User: The target is a DUF5675 family protein from Hymenobacter: MTKAELELRRHAPAHGGILGELFLNGTFVCYTLERVGVAIPADVYQVLLNVSPKFRKLMPLLVGPRVPAKWGVRLHCGTKPADSDACVLVGLAQLPAQPKIYKSVEAFERLMGLLIGFEAITLTVR

The starting design is a 63-residue minibinder: MSDEDTEKEEFKAVVEWLKRQLKRFGYSPETAKKFIKILVSRAKNPRDLRKLARILYEYLMKR

Structure prediction before any mutation:
């Protein structure tokens, strides 16, 4: 297992949300959704698979110079901007007008399956 | 938190993730327990278990 390079390609903010697409080593994985006003800055993040105290399960933690680990910003489940408090929500389908994403649990478990064996994971947020 | 406590917590979390995947792919709790017992017995640490978990996940995706 080598390095995993995730890339989040954001669309323009609209209606309180920021839709995007997540790529792993250049291959599309899923759609994303963040909330306007609290979304993390564009940057390169370390991604740590560790236990979330809130959800009590293994989840990807995002850590960067402007986003310390203790803030608990993760990739996780959710469907609408209000479900995000800086976290990046994941889904298998999107509805841009809302905005909304769907099949968030399925997307999350698929993402975990793709990441779980990598020793080093980075996320570039654009 | 100590490194030992963190490793125990991570190890348990990978086991729980494996249980969820085996259930999602249609395995009975009894069969899932047997697969997990084998993987746990082979893993030296959480990183080892995560690599084995990826191998199992790839197998499940094929079937």
């Amino acid at each position: 297992m080598t390095k995993a390079e995730l890339e989040l390609r954001r669309h323009a903010p609209a209606h309180g949300g920021i839709l995007g697409e997540l790529f792993l080593n250049g291959t599309f994985v899923c759609y994303t959704l963040e909330r306007v006003g609290v979304a993390i800055p564009a940057d390169v993040y370390q991604v740590l698979l560790n236990v979330s105290p809130k959800f009590r399960k293994l989840m990807p933690l995002l850590v960067g110079p402007r986003v310390p680990a203790k803030w608990g910003v993760r990739l996780h489940c959710g469907t609408k901007p209000a479900d995000s408090d800086a976290c990046v929500l994941v889904g298998l389908a999107q509805l841009p007008a809302q905005p909304k994403i769907y099949k968030s649990v399925e997307a999350f478990e698929r993402l975990m399956g793709l990441l779980i064996g990598f020793e080093a994971i980075t996320l570039t947020v654009r | 938190m100590s490194d030992e406590d963190t490793e125990k917590e991570e190890f348990k979390a990978v086991v729980e993730w494996l249980k969820r995947q085996l259930k999602r792919f249609g395995y009975s709790p009894e069969t899932a327990k047997k697969f997990i017992k084998i993987l746990v017995s082979r893993a030296k640490n959480p990183r080892d278990l995560r690599k084995l978990a990826r191998i199992l996940y790839e197998y499940l995706m094929k079937r």

How does it sit?

Advisor: The binder's helices 1 and 3 meet a target helix running through Glu109, Gly113 and Ile116. Helix 1 also reaches the target's strand residues Val51 and Leu58, and helix 3 the loop from Gly117 to Glu119. All structures and binding outcomes here are computed, not measured.

User: The binder's Glu10 grazes the target's Val51. Does Glu10Gln make a better binder?

Advisor: No, predicted binding is no different. Gln10 only brushes Asn50 and Val51, so the charge here probably matters little.

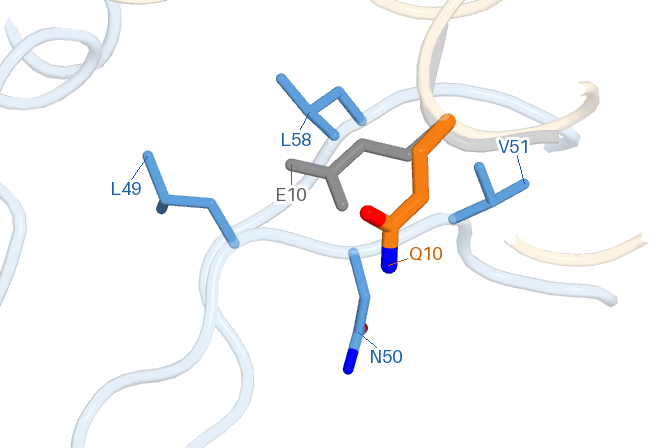
Glu10Gln near Asn50 and Val51, with the old side chain gray, the new one orange and target residues blue. Only one of the repeated predictions is pictured each time, with dashes for its possible hydrogen bonds; some don't hold up in repeat predictions, and the text doesn't count them.

User: Binder Arg20 forms a salt bridge with target Glu109. Arg50 lies against Leu49 and Ile116 and hydrogen-bonds to the backbone of Ile116 and Phe118, while Ala53 touches Ile116. Is Arg20Tyr with Arg50Val and Ala53Leu an improvement?

Advisor: No, a large predicted regression, with no reliable placement on the target. Losing both arginines' polar contacts could explain it, as could crowding by leucine.

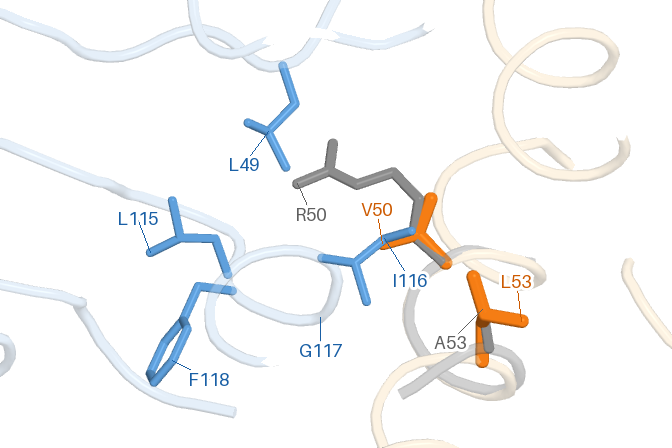
Arg50Val and Ala53Leu, overlaid on the earlier pose, near Leu49, Ile116 and Phe118.

User: Binder Trp17 covers the target's Met112, Gly113 and Ile116 and hydrogen-bonds to Glu109. Does Trp17Asn outperform the starting design?

Advisor: No, it is predicted to underperform. Asn17 reaches only Ile116, binder Arg50 loses its backbone bonds, and Gln21 shifts from Glu109's side chain to its backbone. A small polar residue probably covers this greasy patch poorly.

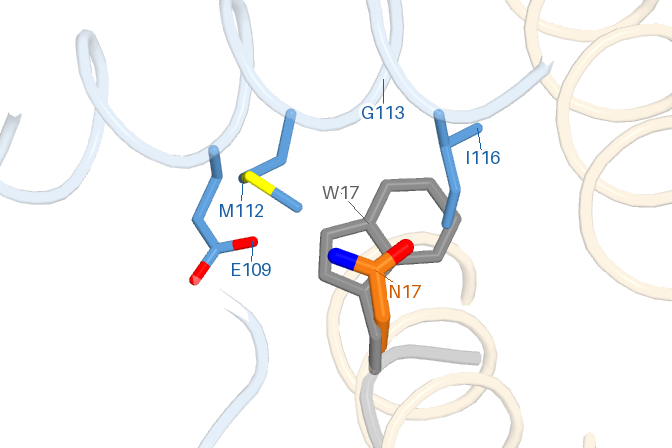
Trp17Asn beside Glu109, Met112, Gly113 and Ile116.

User: Binder Arg54 hydrogen-bonds to the backbone of target Gly113 and Leu114 and touches Leu114 and Gly117. Does Arg54Val hold on as well?

Advisor: No, its modelled hold is far weaker. Val54 touches just Ile116, and binder Lys51 loses its salt bridge to Glu119. Backbone carbonyls near a helix's end often need hydrogen-bond donors, and valine's side chain offers none.

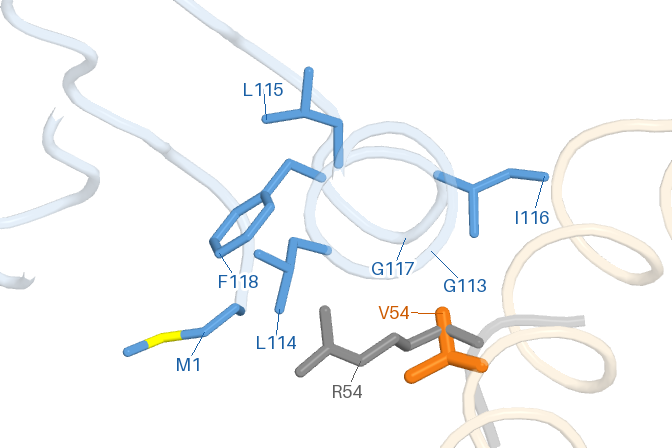
Arg54Val near Gly113, Leu114, Ile116 and Gly117.

User: Binder Val14 skims the target's Leu58 and Ile116. Does Val14Phe make a better binder?

Advisor: No, a much worse one in the prediction. Phe14 presses against both residues, but binder Arg50 loses its bonds to Ile116 and Phe118, bonding to Leu49's backbone instead. The ring may be too bulky to fit without disturbing its neighbors.

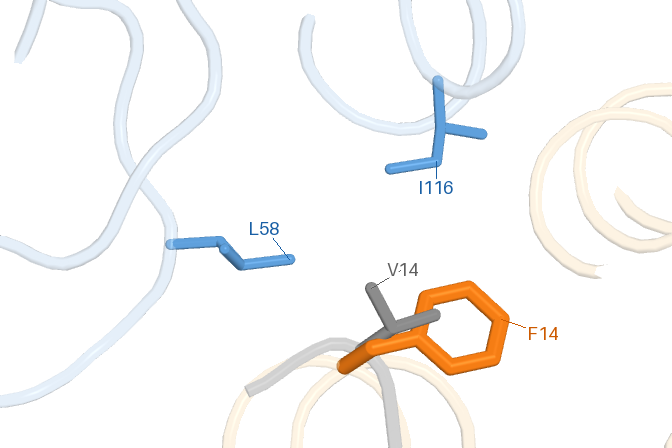
Val14Phe beside Leu58 and Ile116.

User: Back at binder Arg54, which bonds to the backbone of Gly113 and Leu114, is Arg54Gln an improvement?

Advisor: Yes, a predicted improvement, and it becomes the best design so far. Gln54 keeps the bond to Leu114 and nestles against Ile116 and Gly117. Its amide may supply the needed donor in a more compact side chain.

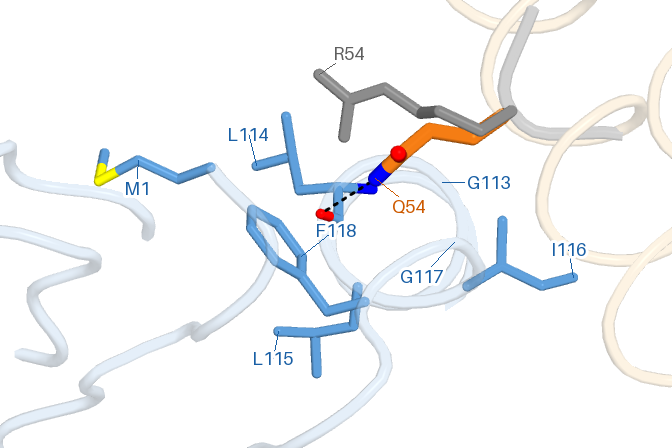
Arg54Gln near Gly113, Leu114, Ile116 and Gly117.

User: Binder Tyr57 rests over target Gly113. Does adding Tyr57Phe outperform the best design so far?

Advisor: No, they are predicted to perform alike, so tyrosine stays. Phe57 still covers Gly113 and also meets Arg110, suggesting the hydroxyl is dispensable.

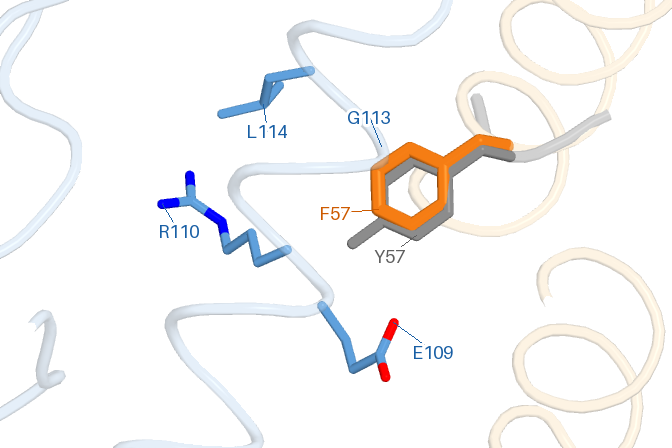
Tyr57Phe beside Arg110 and Gly113.

User: With Val14Ile, at the binder position that skims Leu58 and Ile116, does the design hold on as well?

Advisor: Yes, just as well by prediction, and valine stays. Ile14 makes the same faint contacts. There seems to be room for an extra carbon, though no reward for it.

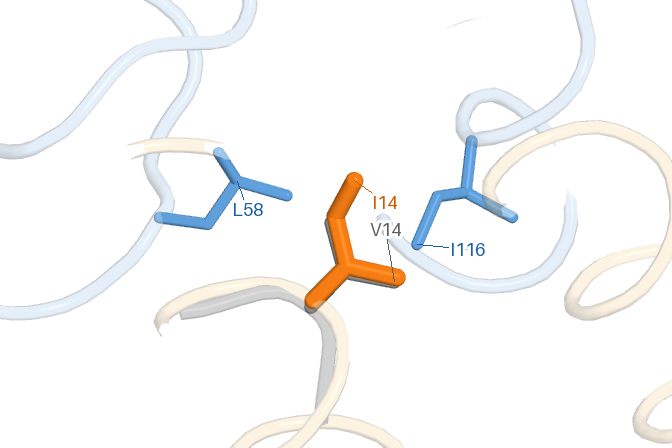
Val14Ile beside Leu58 and Ile116.

User: Take Val14Ile with Arg50Thr and Ala53Ser. All three original residues reach target Ile116, and Arg50 also meets Leu49 and bonds to the target's backbone. Is this a better binder?

Advisor: No, it is predicted to be worse. Thr50 touches Ile116 without the backbone bonds, Ser53 hardly reaches it, and binder Lys51 loses contact with Glu119. Since Val14Ile alone is neutral, suspicion falls on the other two mutations.

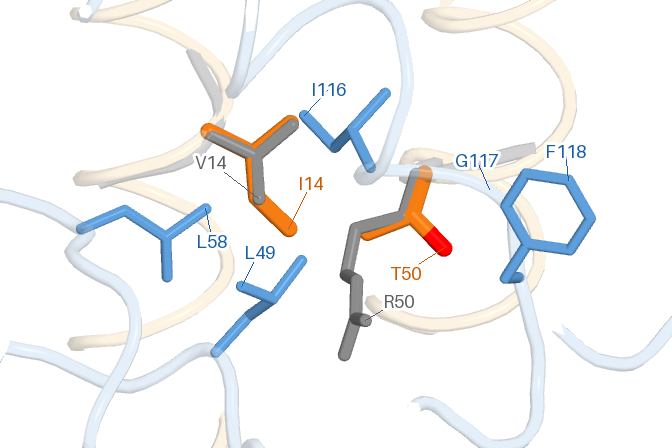
Arg50Thr and Val14Ile near Leu49, Leu58, Ile116 and Phe118.

User: Binder Glu9 touches target Val51, Arg20 pairs with Glu109, and Gln54 bonds to Leu114's backbone. Is Glu9Ile with Arg20Lys and Gln54Phe an improvement?

Advisor: No, a computed regression. Ile9 still touches Val51. Lys20 keeps the salt bridge but sits near the target's positive Lys57, and Phe54 meets Met1, Ile116 and Gly117 without the hydrogen bond. Either the repulsion or the missing bond could be responsible.

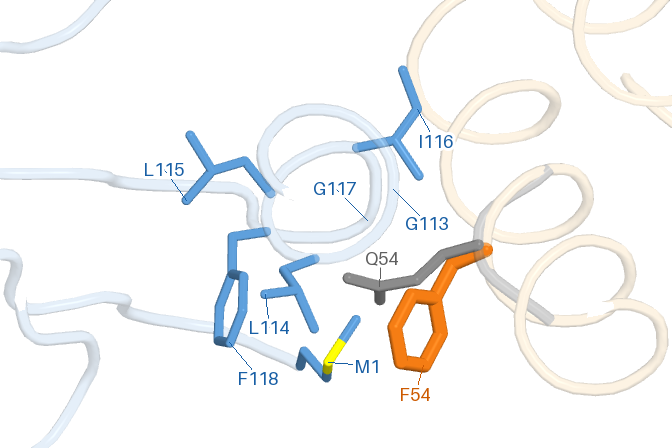
Gln54Phe near Met1, Leu114, Ile116 and Gly117.

User: Binder Glu9 meets target Val51, Trp17 spans Met112, Gly113 and Ile116, and both Trp17 and Gln21 hydrogen-bond to Glu109. Does Glu9Tyr with Trp17Asn and Gln21Phe outperform the best design so far?

Advisor: No, it is predicted to underperform badly, and its position on the target is uncertain. Trp17Asn is unfavorable alone, and removing a second donor to Glu109 may compound that.

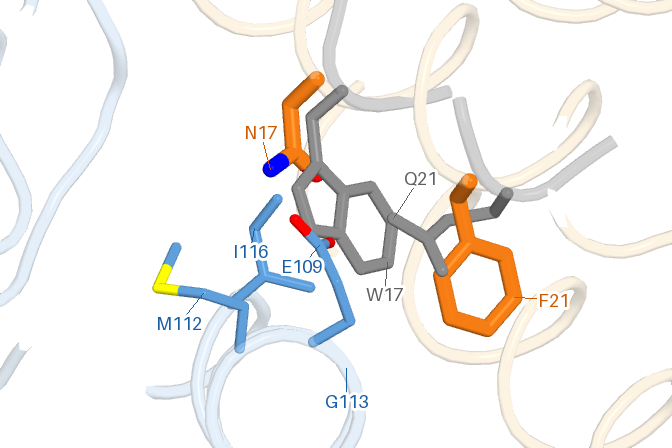
Trp17Asn and Gln21Phe near Glu109, Met112, Gly113 and Ile116.

User: Binder Arg24 leans on target Glu109. Does Arg24Tyr hold on as well?

Advisor: Yes, its expected hold is about equal, so arginine stays. Tyr24 hydrogen-bonds to Glu106 instead, apparently an even trade.

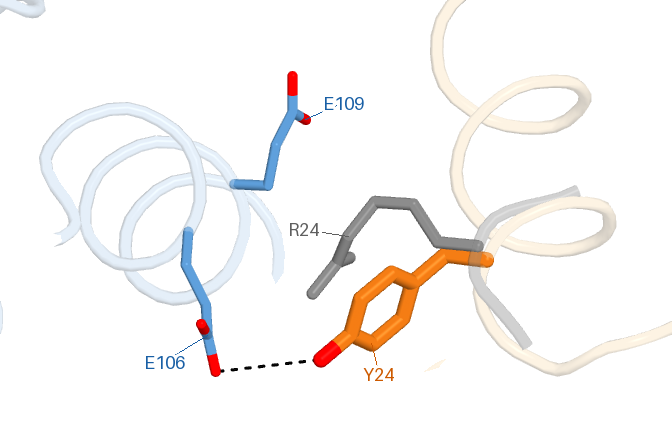
Arg24Tyr beside Glu106 and Glu109.

User: Binder Arg20 pairs with target Glu109, while Arg50 and Gln54 bond to the backbone around Ile116. Does Arg20Asn with Arg50His and Gln54Glu make a better binder?

Advisor: No, a far worse one by prediction, with no trustworthy bound arrangement. The salt bridge's positive partner is gone, histidine lacks arginine's reach, and charged glutamate cannot donate to a carbonyl. Any of these might contribute.

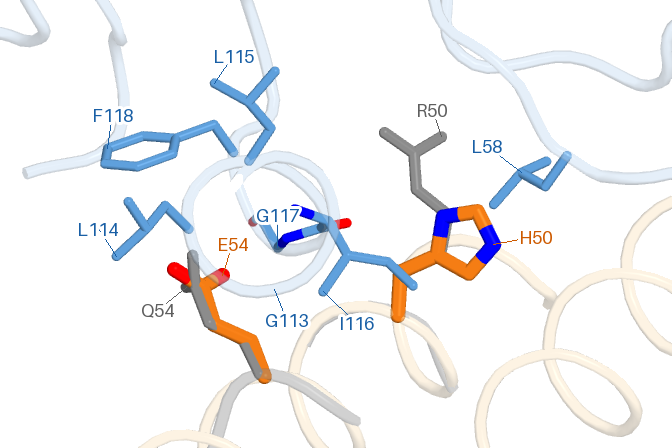
Gln54Glu and Arg50His, overlaid on the earlier pose, near Leu114, Ile116 and Phe118.

User: Binder Trp17 covers Met112, Gly113 and Ile116 and bonds to Glu109. Ala32, on helix 2, makes no lasting target contact, and Arg47 grazes Glu119. Is Trp17Phe with Ala32Gly and Arg47Leu an improvement?

Advisor: Yes, a predicted improvement, and all three carry forward in the best design so far. Phe17 covers the same patch without the hydrogen bond, Leu47 settles against Glu119, and Gly32 stays off the interface. A better fit at 17 or 47 is plausible, but no variant separates the three.

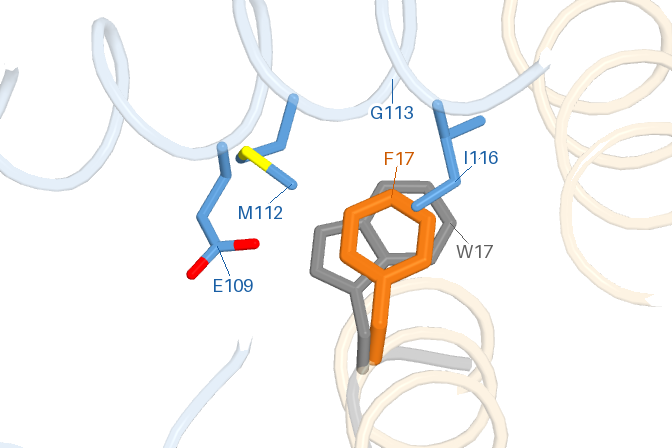
Trp17Phe beside Glu109, Met112, Gly113 and Ile116.

User: Binder Glu9 touches target Val51, Glu10 brushes Asn50 and Val51, and Tyr57 covers Gly113. Does Glu9Lys with Glu10Ile and Tyr57Asn outperform the best design so far?

Advisor: No, it falls far short in the prediction and finds no dependable pose. Losing the ring over Gly113 may matter, as may making the binder more positive near target Lys57.

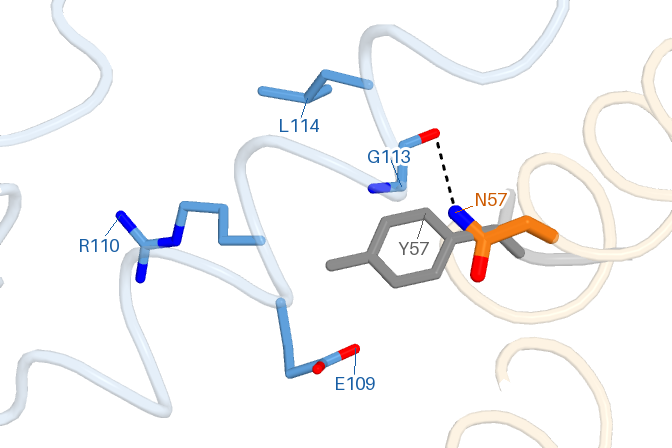
Tyr57Asn near Arg110, Gly113 and Leu114.

User: Binder Gln21 hydrogen-bonds to target Glu109. Does Gln21Lys hold on as well?

Advisor: No, its modelled hold is much weaker. Lys21 bonds to Glu109's backbone and forms no salt bridge, while binder Gln54 picks up contact with Met1. The amide's geometry may suit this spot better than another positive charge, though the contacts hardly explain so large a drop.

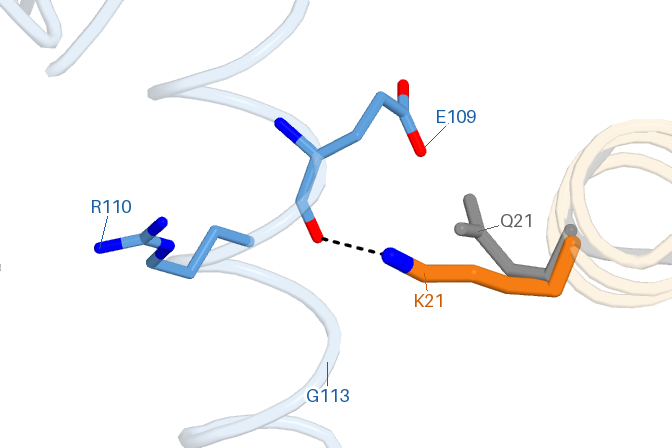
Gln21Lys near Glu109, Arg110 and Gly113.

User: Binder Gln54 bonds to Leu114's backbone and lies against Ile116 and Gly117. Does Gln54Leu make a better binder?

Advisor: No, it is predicted to be far worse. Leu54 touches Met1, Ile116 and Gly117 but loses the bond. Leucine is close to glutamine in size, so the missing donor is the likely cause, consistent with the valine and phenylalanine variants.

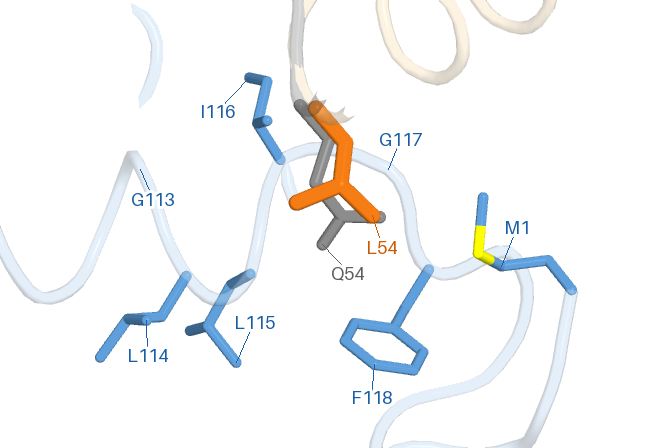
Gln54Leu near Met1, Leu114, Ile116 and Gly117.

User: Binder Tyr57 still rests on Gly113. Now that the design contains Phe17, is Tyr57Phe an improvement?

Advisor: No, predicted binding is neither better nor worse, and tyrosine remains. Phe57 touches target Arg110, Gly113 and Leu114, so either ring seems adequate.

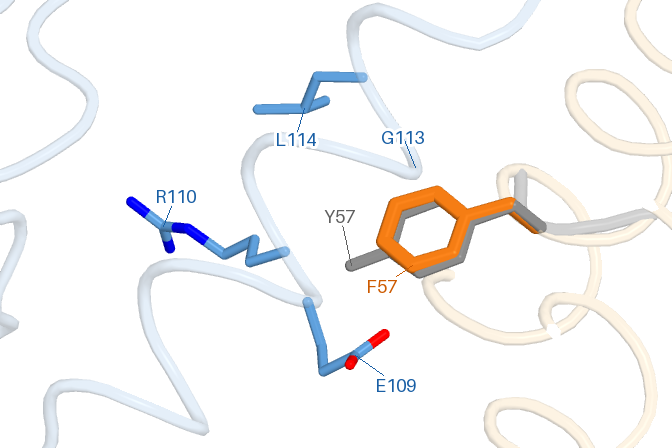
Tyr57Phe beside Arg110, Gly113 and Leu114.

User: Binder Lys12, Lys62 and Arg63 have no consistent contact with the target. Does Lys12Asp with Lys62Ala and Arg63Gln outperform the best design so far?

Advisor: No, their computed performance is alike, so the mutations are dropped. The new residues also stay clear of the target, which probably explains why the sizable charge change matters so little.

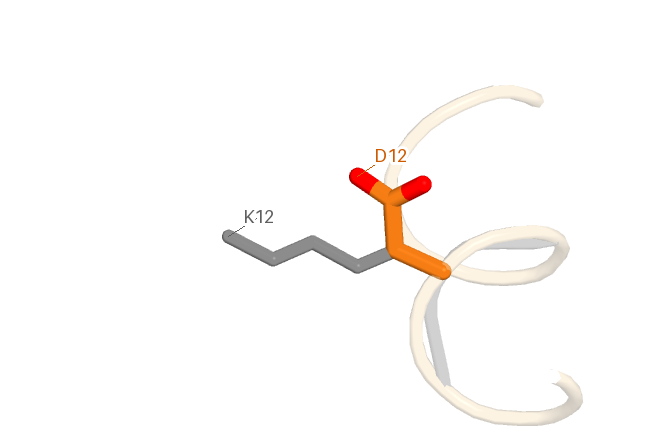
Lys12Asp, with no target residue close enough to be drawn.

User: Which design is best overall?

Advisor: The one carrying Trp17Phe, Ala32Gly, Arg47Leu and Arg54Gln. It is predicted to bind far better than the start, with a confidently modelled interface.

Its sequence is: MSDEDTEKEEFKAVVEFLKRQLKRFGYSPETGKKFIKILVSRAKNPLDLRKLAQILYEYLMKR

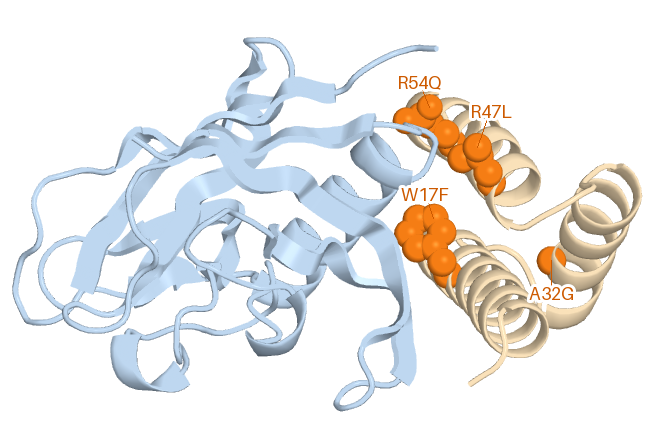
The final complex, with the target pale blue, the binder pale orange and side chains that differ from the start as orange spheres.

User: What does this target want from a binder?

Advisor: The predictions favor aromatic cover on the target's helix and hydrogen-bond donors at that helix's end. Binder position 17 suits a ring over Met112, Gly113 and Ile116, with phenylalanine in the best design, and 57 takes tyrosine or phenylalanine. At 54, glutamine is favored over arginine for bonding to Leu114's backbone. Arg50 appears worth keeping for its bonds to Ile116 and Phe118, though it is never changed alone.

Target Glu109 is best served by Gln21, alongside the salt bridge from Arg20. The best design also sets Ala13 against Leu58, Ala53 against Ile116 and Leu47 against Glu119, with their separate contributions unknown. Positions 10, 12, 24, 62 and 63 tolerate the neutral variants' changes, and 14 accepts valine or isoleucine.

The predictions argue against a bulky ring at 14, a small polar residue at 17, lysine at 21 and nonpolar side chains at 54. Extra greasy contact does not appear to pay when it costs hydrogen bonds to the target's backbone.